Client: The target is a polymerase nucleotidyl transferase domain-containing protein from Cyanophyceae, with this sequence: MNINQLIQEKREEIIMIAAKHGASNLRIFGSVARGEADENSDLDLLIDYDSKKRSPWFPLRLIRELETLLGCKVDIVTEQGLKDRIKERVLQEAMRL

The starting nanobody is: QVQLVESGGGLVQPRGSLRLSCAASGFTFSLYILSWYRQAPGKEREMVSTIMKNGGITNYSDSVKGRFTISRDNAKNTVYLHMNSLKPEDTAVYYCNAYRRGDEPWGQGTQVTVSS

Co-folded model of the target and the binder:
Amino acid sequence: MNINQLIQEKREEIIMIAAKHGASNLRIFGSVARGEADENSDLDLLIDYDSKKRSPWFPLRLIRELETLLGCKVDIVTEQGLKDRIKERVLQEAMRL
Amino acid sequence: QVQLVESGGGLVQPRGSLRLSCAASGFTFSLYILSWYRQAPGKEREMVSTIMKNGGITNYSDSVKGRFTISRDNAKNTVYLHMNSLKPEDTAVYYCNAYRRGDEPWGQGTQVTVSS
Repeated sequence: MNINQLIQEKREEIIMIAAKHGASNLRIFGSVARGEADENSDLDLLIDYDSKKRSPWFPLRLIRELETLLGCKVDIVTEQGLKDRIKERVLQEAMRL
Repeated sequence: QVQLVESGGGLVQPRGSLRLSCAASGFTFSLYILSWYRQAPGKEREMVSTIMKNGGITNYSDSVKGRFTISRDNAKNTVYLHMNSLKPEDTAVYYCNAYRRGDEPWGQGTQVTVSS
């Protein structure tokens, strides 16, 4: 099963796990969003989060749970956490989960 | 070889301050989430604080929130824990941890003792 098929199959679970940790508005970017992913590719997620409602140890526990669910590396960033020079490219390619 | 080396521990009076440092080598530091854990005698190791790869998100356990500050300097491959208003219950061995899927190196720890 390729990473795109796995993400679609697990979509509701990914959203539910993210919400448990205070994350919302999940968007995929990087190689998965560009259609260039293979079985070794990371899942790059752009998110919003509510600092008042996030779980303890955010984002480490969120990342670990998603990696366990998906069996691949997961990287999580916020829009403010993006470096200026790549921000436009990331926002342009980002796809809502 | 992958190493995390903690320093800055010691004996301190209540309400005192310490700054712990953890110097990293042998891996690409900027790609890892950094955390501090501690373990008191007879207790389970507990997470104290964690910091994102680029320093944007930090978290603290309830027992240290407002008193401890985590920071990182990716240029120096070092993560810090600035501890203020220390209490006897903060006495523990403090461990540095780095996390990336498939790789989670640990330091050997540094002792912090707050006199009672």

Where do they meet?

Consultant: The nanobody covers the target's W57, F58, P59 and L60, with CDR2 reaching Y49 and the strand at D75 and I76. CDR3 meets the helix carrying R64 and E67. Numbering runs sequentially along each chain, without an antibody scheme. All structures and effects of mutations here are inferred from predictions, not measured.

Client: Each step mutates the best design so far, the template. What does K53W/I57D in CDR2 do?

Consultant: Little change is expected, so the template stays. The binder shifts, and W53 only grazes the target where lysine had a salt bridge to D75. D57 hydrogen bonds to the target's Y49 but gives up isoleucine's packing on F58, P59 and T78. Gains and losses may cancel.

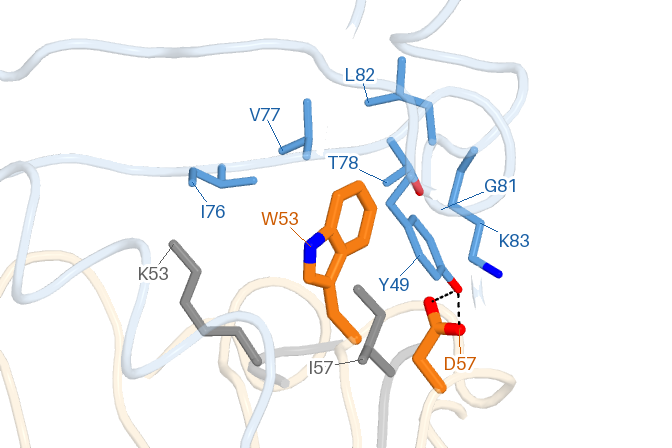
I57D and K53W near the target's Y49, I76 and V77, with old side chains gray, new ones orange and target residues blue. Throughout, dashed lines are the polar contacts of just the one model drawn; some don't hold up in repeat predictions, and the text doesn't count them.

Client: What about T50S/K53Q, also in CDR2?

Consultant: That is expected to help greatly, and it becomes the template. S50 packs on the target's W57, as threonine did. Q53 trades the D75 salt bridge for a hydrogen bond to the backbone of I76. The binder shifts, bringing its I33 against P59 and its M52 against V77 and T78. A neutral amide may suit that strand, but either mutation could be responsible.

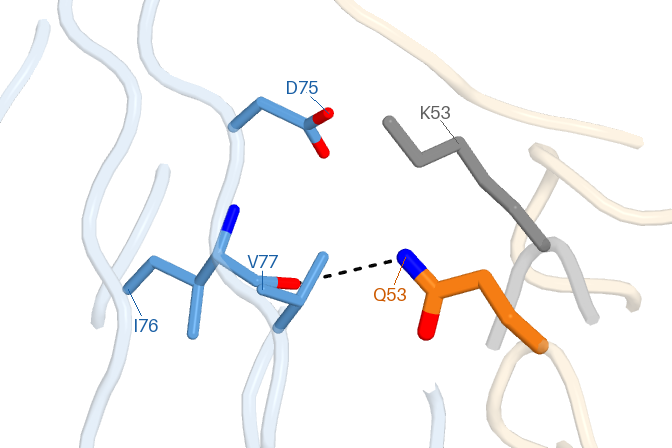
K53Q beside the target's D75, I76 and V77.

Client: And I57F alone?

Consultant: It is expected to hurt badly, so we keep isoleucine. The ring retains the target's Y49 and F58 and adds R54, but the binder's M52 loses V77 and T78. Extra bulk may disturb how the loop sits.

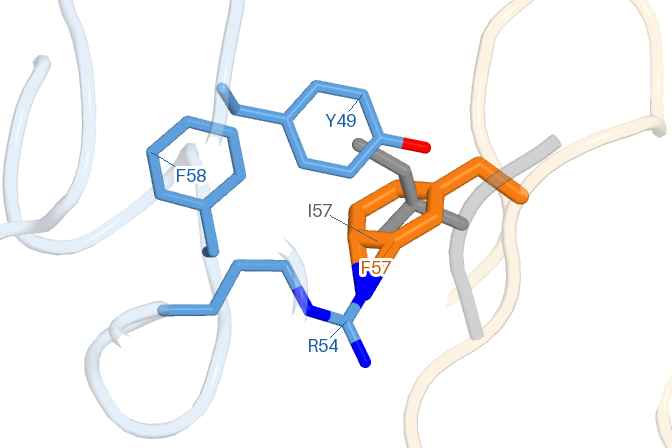
I57F with the target's Y49, R54 and F58.

Client: How does M52T/I57Y/R101Y fare?

Consultant: We expect it to hurt a lot, and the template stands. In CDR3, R101 had salt bridges to the target's D42, D44 and D75; tyrosine abandons them for the stretch from E67 to K73. T52 keeps only P59, Y57 adds P59, and the binder's Q53 loses its backbone bond. Lost charge pairing is plausible, though position 57 again carries a ring.

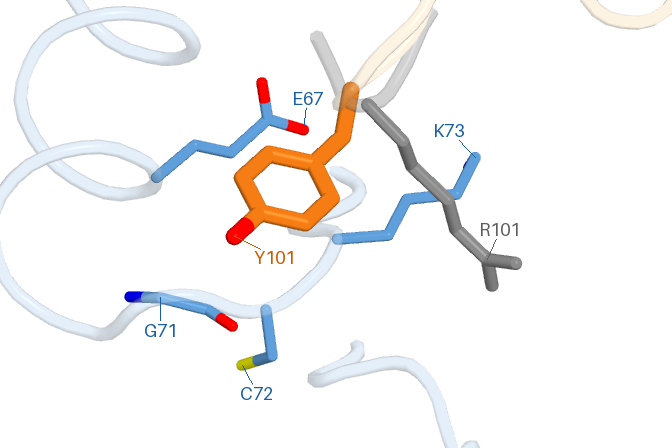
R101Y near the target's E67, G71, C72 and K73, with the old binder overlaid on the new pose.

Client: Does S30G in CDR1 matter?

Consultant: It is expected to make no real difference and is not kept. Serine only brushes the target's K83, and glycine makes no lasting contact, as fits a peripheral position.

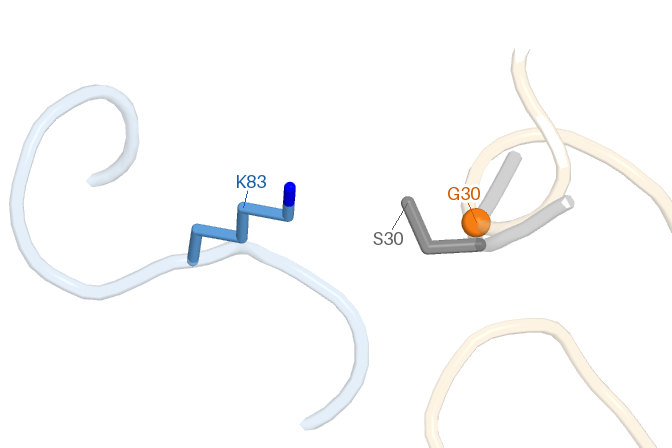
S30G near the target's K83.

Client: What happens with G56E in CDR2?

Consultant: This one is expected to help and joins the template. Glycine hardly reached the target's Y49. Glutamate hydrogen bonds to Y49 and T78 and packs against both and Q80. Its carboxylate suits those two hydroxyl groups, apparently outweighing the loss of a backbone bond from the binder's T58 to the target's R54.

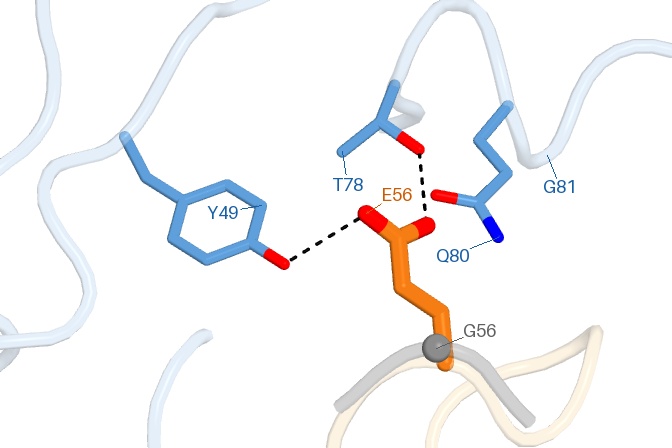
G56E among the target's Y49, T78, Q80 and G81.

Client: Suppose we take I33L/Q53K/E56G.

Consultant: Together they are expected to hurt severely, so none is kept. Two are reversions: G56 forfeits the bonds to Y49 and T78, and K53 swaps the I76 backbone bond for a D75 salt bridge, while the binder's R100 loses its own to D75. In CDR1, L33 holds P59 but loses L60. Undoing the glutamate probably explains part of the drop.

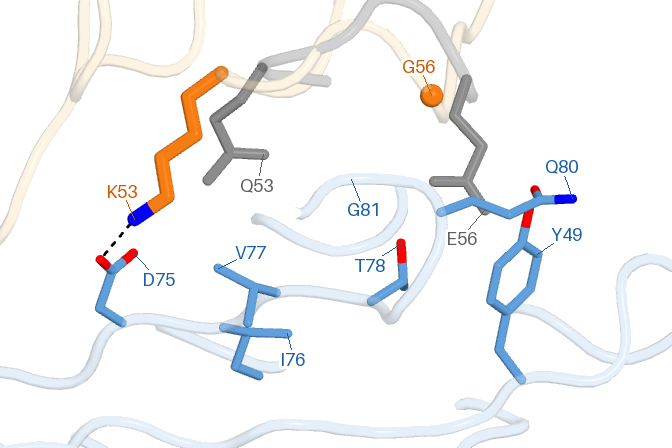
E56G and Q53K with the target's Y49, D75, I76 and T78.

Client: And S30A/Y99R?

Consultant: The pair is expected to hurt, leaving the template unchanged. Alanine skims K83 just as serine did. In CDR3, Y99 packed on the target's L60 and R64 and hydrogen bonded to E67; arginine offers only a salt bridge to E67. The missing ring is the likelier cause.

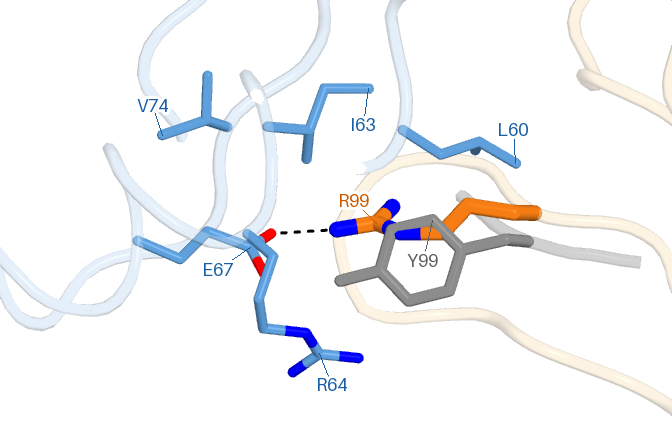
Y99R beside the target's L60, R64 and E67.

Client: Where does I57D/R101L leave us?

Consultant: With the same template, as it is expected to hurt considerably. L101 still packs near the target's D42 but cannot form arginine's salt bridges to D42 and D44. D57 bonds to Y49 and pairs with R54, yet leaves F58, and the binder's E56 loses its Y49 bond. The two acids may compete for one hydroxyl.

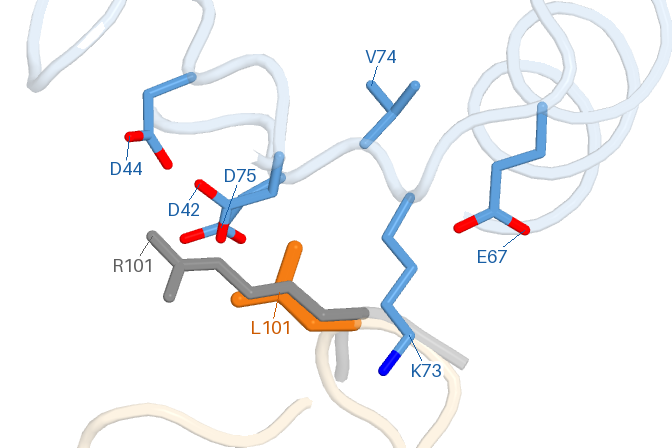
R101L near the target's D42, D44, K73 and D75.

Client: What of N54G/E56L/G102N?

Consultant: Expect it to hurt heavily; we pass on it. The binder's N54 had a hydrogen bond to the backbone of the target's Q80, which glycine loses. L56 keeps Q80 packing but cannot bond to Y49 or T78. N102 in CDR3 makes only glancing contact, like glycine. Stripping polar anchors from CDR2 is the probable cost.

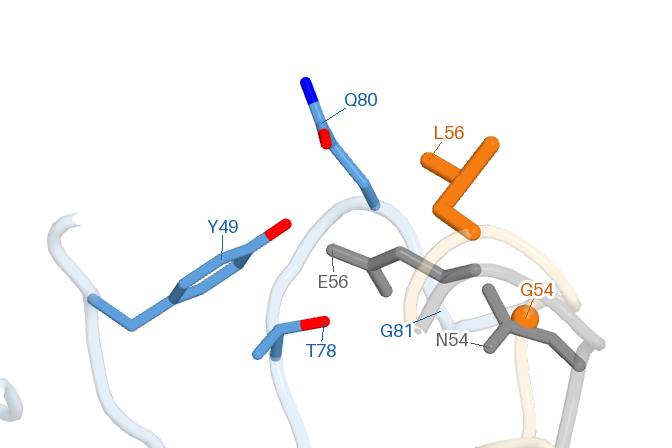
E56L and N54G with the target's Y49, T78, Q80 and G81.

Client: How about I33Q/G102W?

Consultant: It is expected to hurt and is set aside. W102 gains a hydrogen bond to the target's E67 and packing from there to K73, while Q33 loses isoleucine's close fit on P59 and L60. That nonpolar patch may matter more, but the effects cannot be separated.

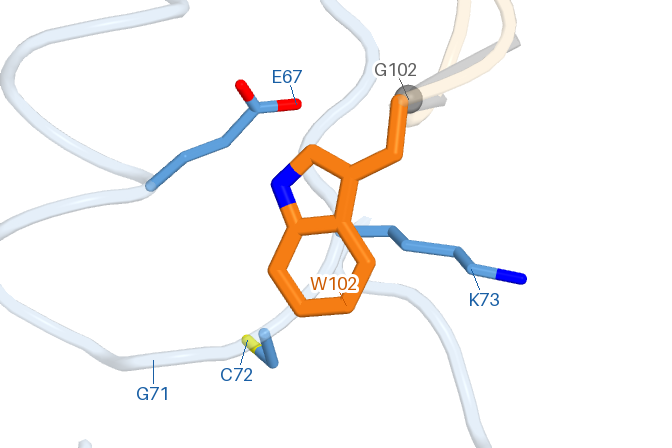
G102W beside the target's E67, G71, C72 and K73.

Client: And S50E/E56T/N59W, all in CDR2?

Consultant: Those are expected to hurt sharply, so the template holds. No reliable binding arrangement emerges, so new contacts cannot explain it. In the template, S50 and N59 both lie against the target's W57, N59 bonds to R54 and the F58 backbone, and E56 bonds to Y49 and T78.

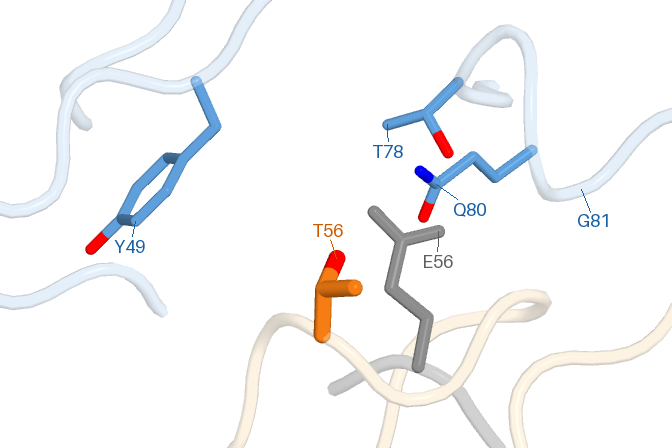
E56T with the target's Y49, T78, Q80 and G81.

Client: What does Y99W do by itself?

Consultant: The swap is expected to hurt, and tyrosine stays. Tryptophan keeps the target's L60 but loses R64 packing and the E67 hydrogen bond. Tyrosine seems to fit by combining a flat ring with a well-placed hydroxyl; neither tryptophan nor arginine does both jobs.

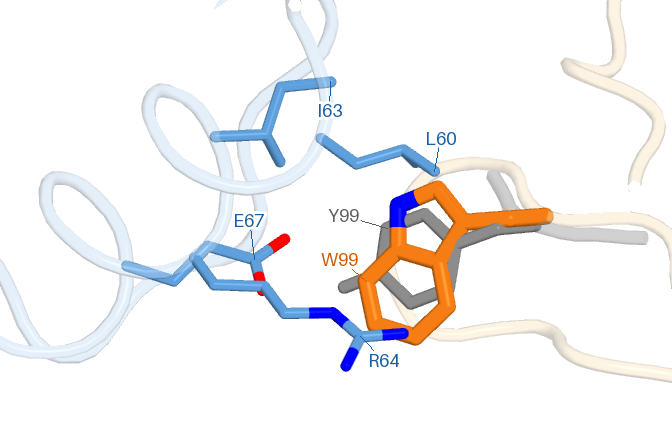
Y99W near the target's L60, I63, R64 and E67.

Client: And D103S in CDR3?

Consultant: The expected effect is negligible, so the template is unchanged. Neither side chain makes a consistent contact with the target.

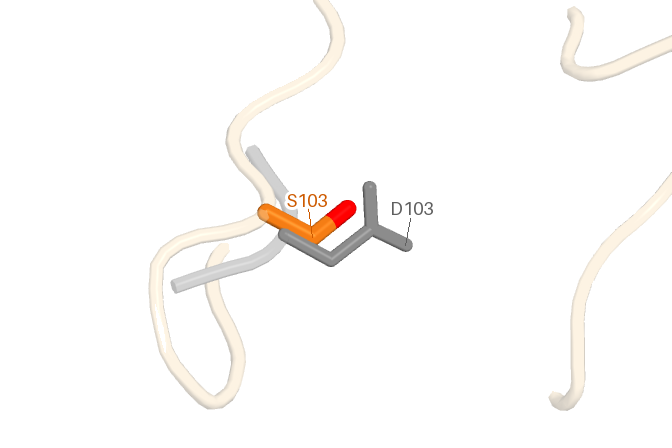
D103S, with no target residue close enough to draw.

Client: What comes of S50D/R100L?

Consultant: We expect it to hurt and leave it behind. Leucine in CDR3 loses arginine's salt bridge to the target's D75. D50 still packs on W57, but puts a charge against an aromatic ring. Either could be the cost.

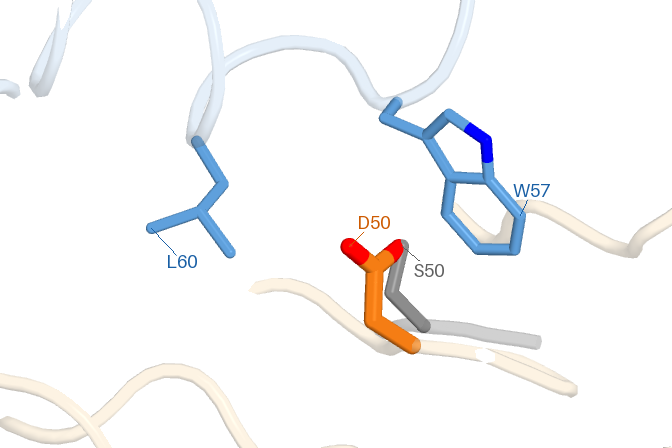
S50D beside the target's W57 and L60.

Client: How does E56F compare?

Consultant: It is expected to hurt a great deal, so glutamate remains. Phenylalanine packs only on the target's Q80, losing Y49 and T78. As a lone mutation, it is good evidence that this spot favors hydrogen bonding over nonpolar bulk.

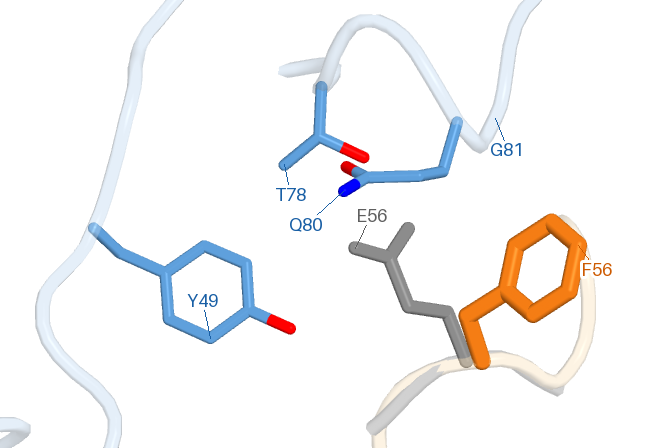
E56F among the target's Y49, T78, Q80 and G81.

Client: And Y99R/R101E?

Consultant: That combination is expected to hurt badly and is dropped. R99 again trades ring packing for a salt bridge to E67. E101 gains a backbone bond to the target's D75, but sets a negative charge beside D42, D44 and D75, where repulsion is likely. The binder's E56 also loses Y49.

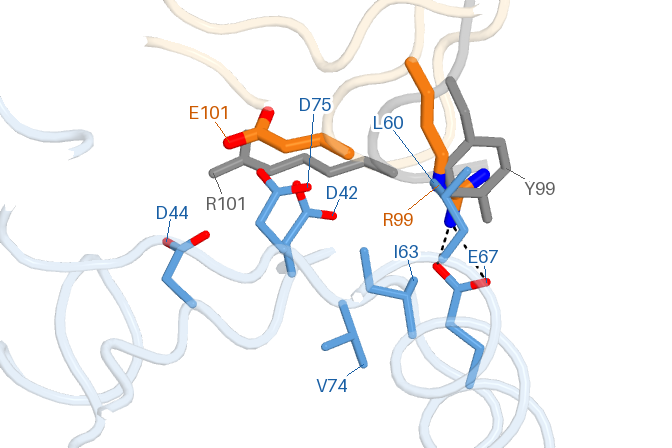
R101E and Y99R with the target's D42, D44, L60, E67 and D75.

Client: What about M52S/R101K/D103S?

Consultant: The trio is expected to help and becomes the template. K101 preserves the salt bridges to the target's D42 and D44 and adds packing on D75. S52 gives up methionine's contact with P59, while the binder's T58 regains its backbone bond to R54. D103S was neutral alone, which points to the other two, but the contacts do not settle which.

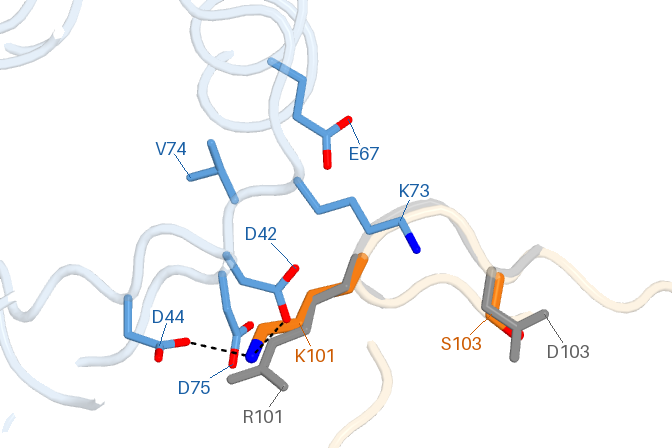
R101K and D103S, with the target's D42, D44, K73 and D75.

Client: Which design is best overall?

Consultant: That last template, carrying T50S/M52S/K53Q/G56E/R101K/D103S. It is predicted to bind far better than the start, with a confidently modelled interface. Its sequence is: QVQLVESGGGLVQPRGSLRLSCAASGFTFSLYILSWYRQAPGKEREMVSSISQNGEITNYSDSVKGRFTISRDNAKNTVYLHMNSLKPEDTAVYYCNAYRKGSEPWGQGTQVTVSS

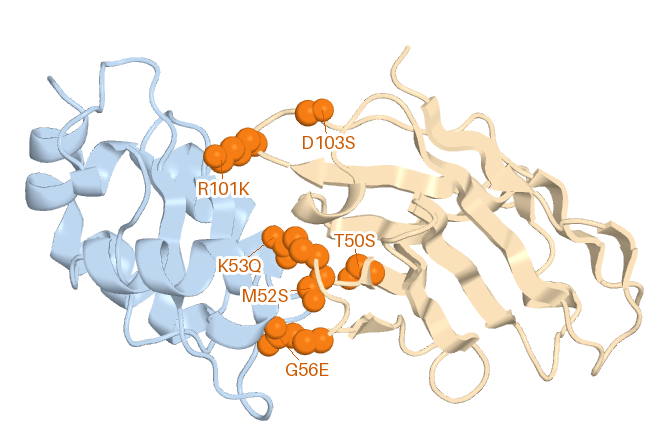
The final complex, with the target pale blue, the binder pale orange and side chains that differ from the start as orange spheres.

Client: So what does this target want from a binder?

Consultant: The predictions favor polar anchors around a nonpolar patch. The clearest single-mutation evidence is for the binder's E56, bonding to the target's Y49 and T78; I57, against Y49 and F58; and Y99, spanning L60, R64 and E67.

Combined mutations suggest keeping I33 on P59 and L60, a small uncharged residue at 50 against W57, and the amides Q53 and N54 bonding to the target's backbone. Positive charges at 100 and 101 suit the acidic D42, D44 and D75. Positions 30 and 103 look tolerant.

The predictions disfavor nonpolar residues at 56, aromatic bulk at 57, tryptophan or arginine at 99, and neutral or acidic residues at 101.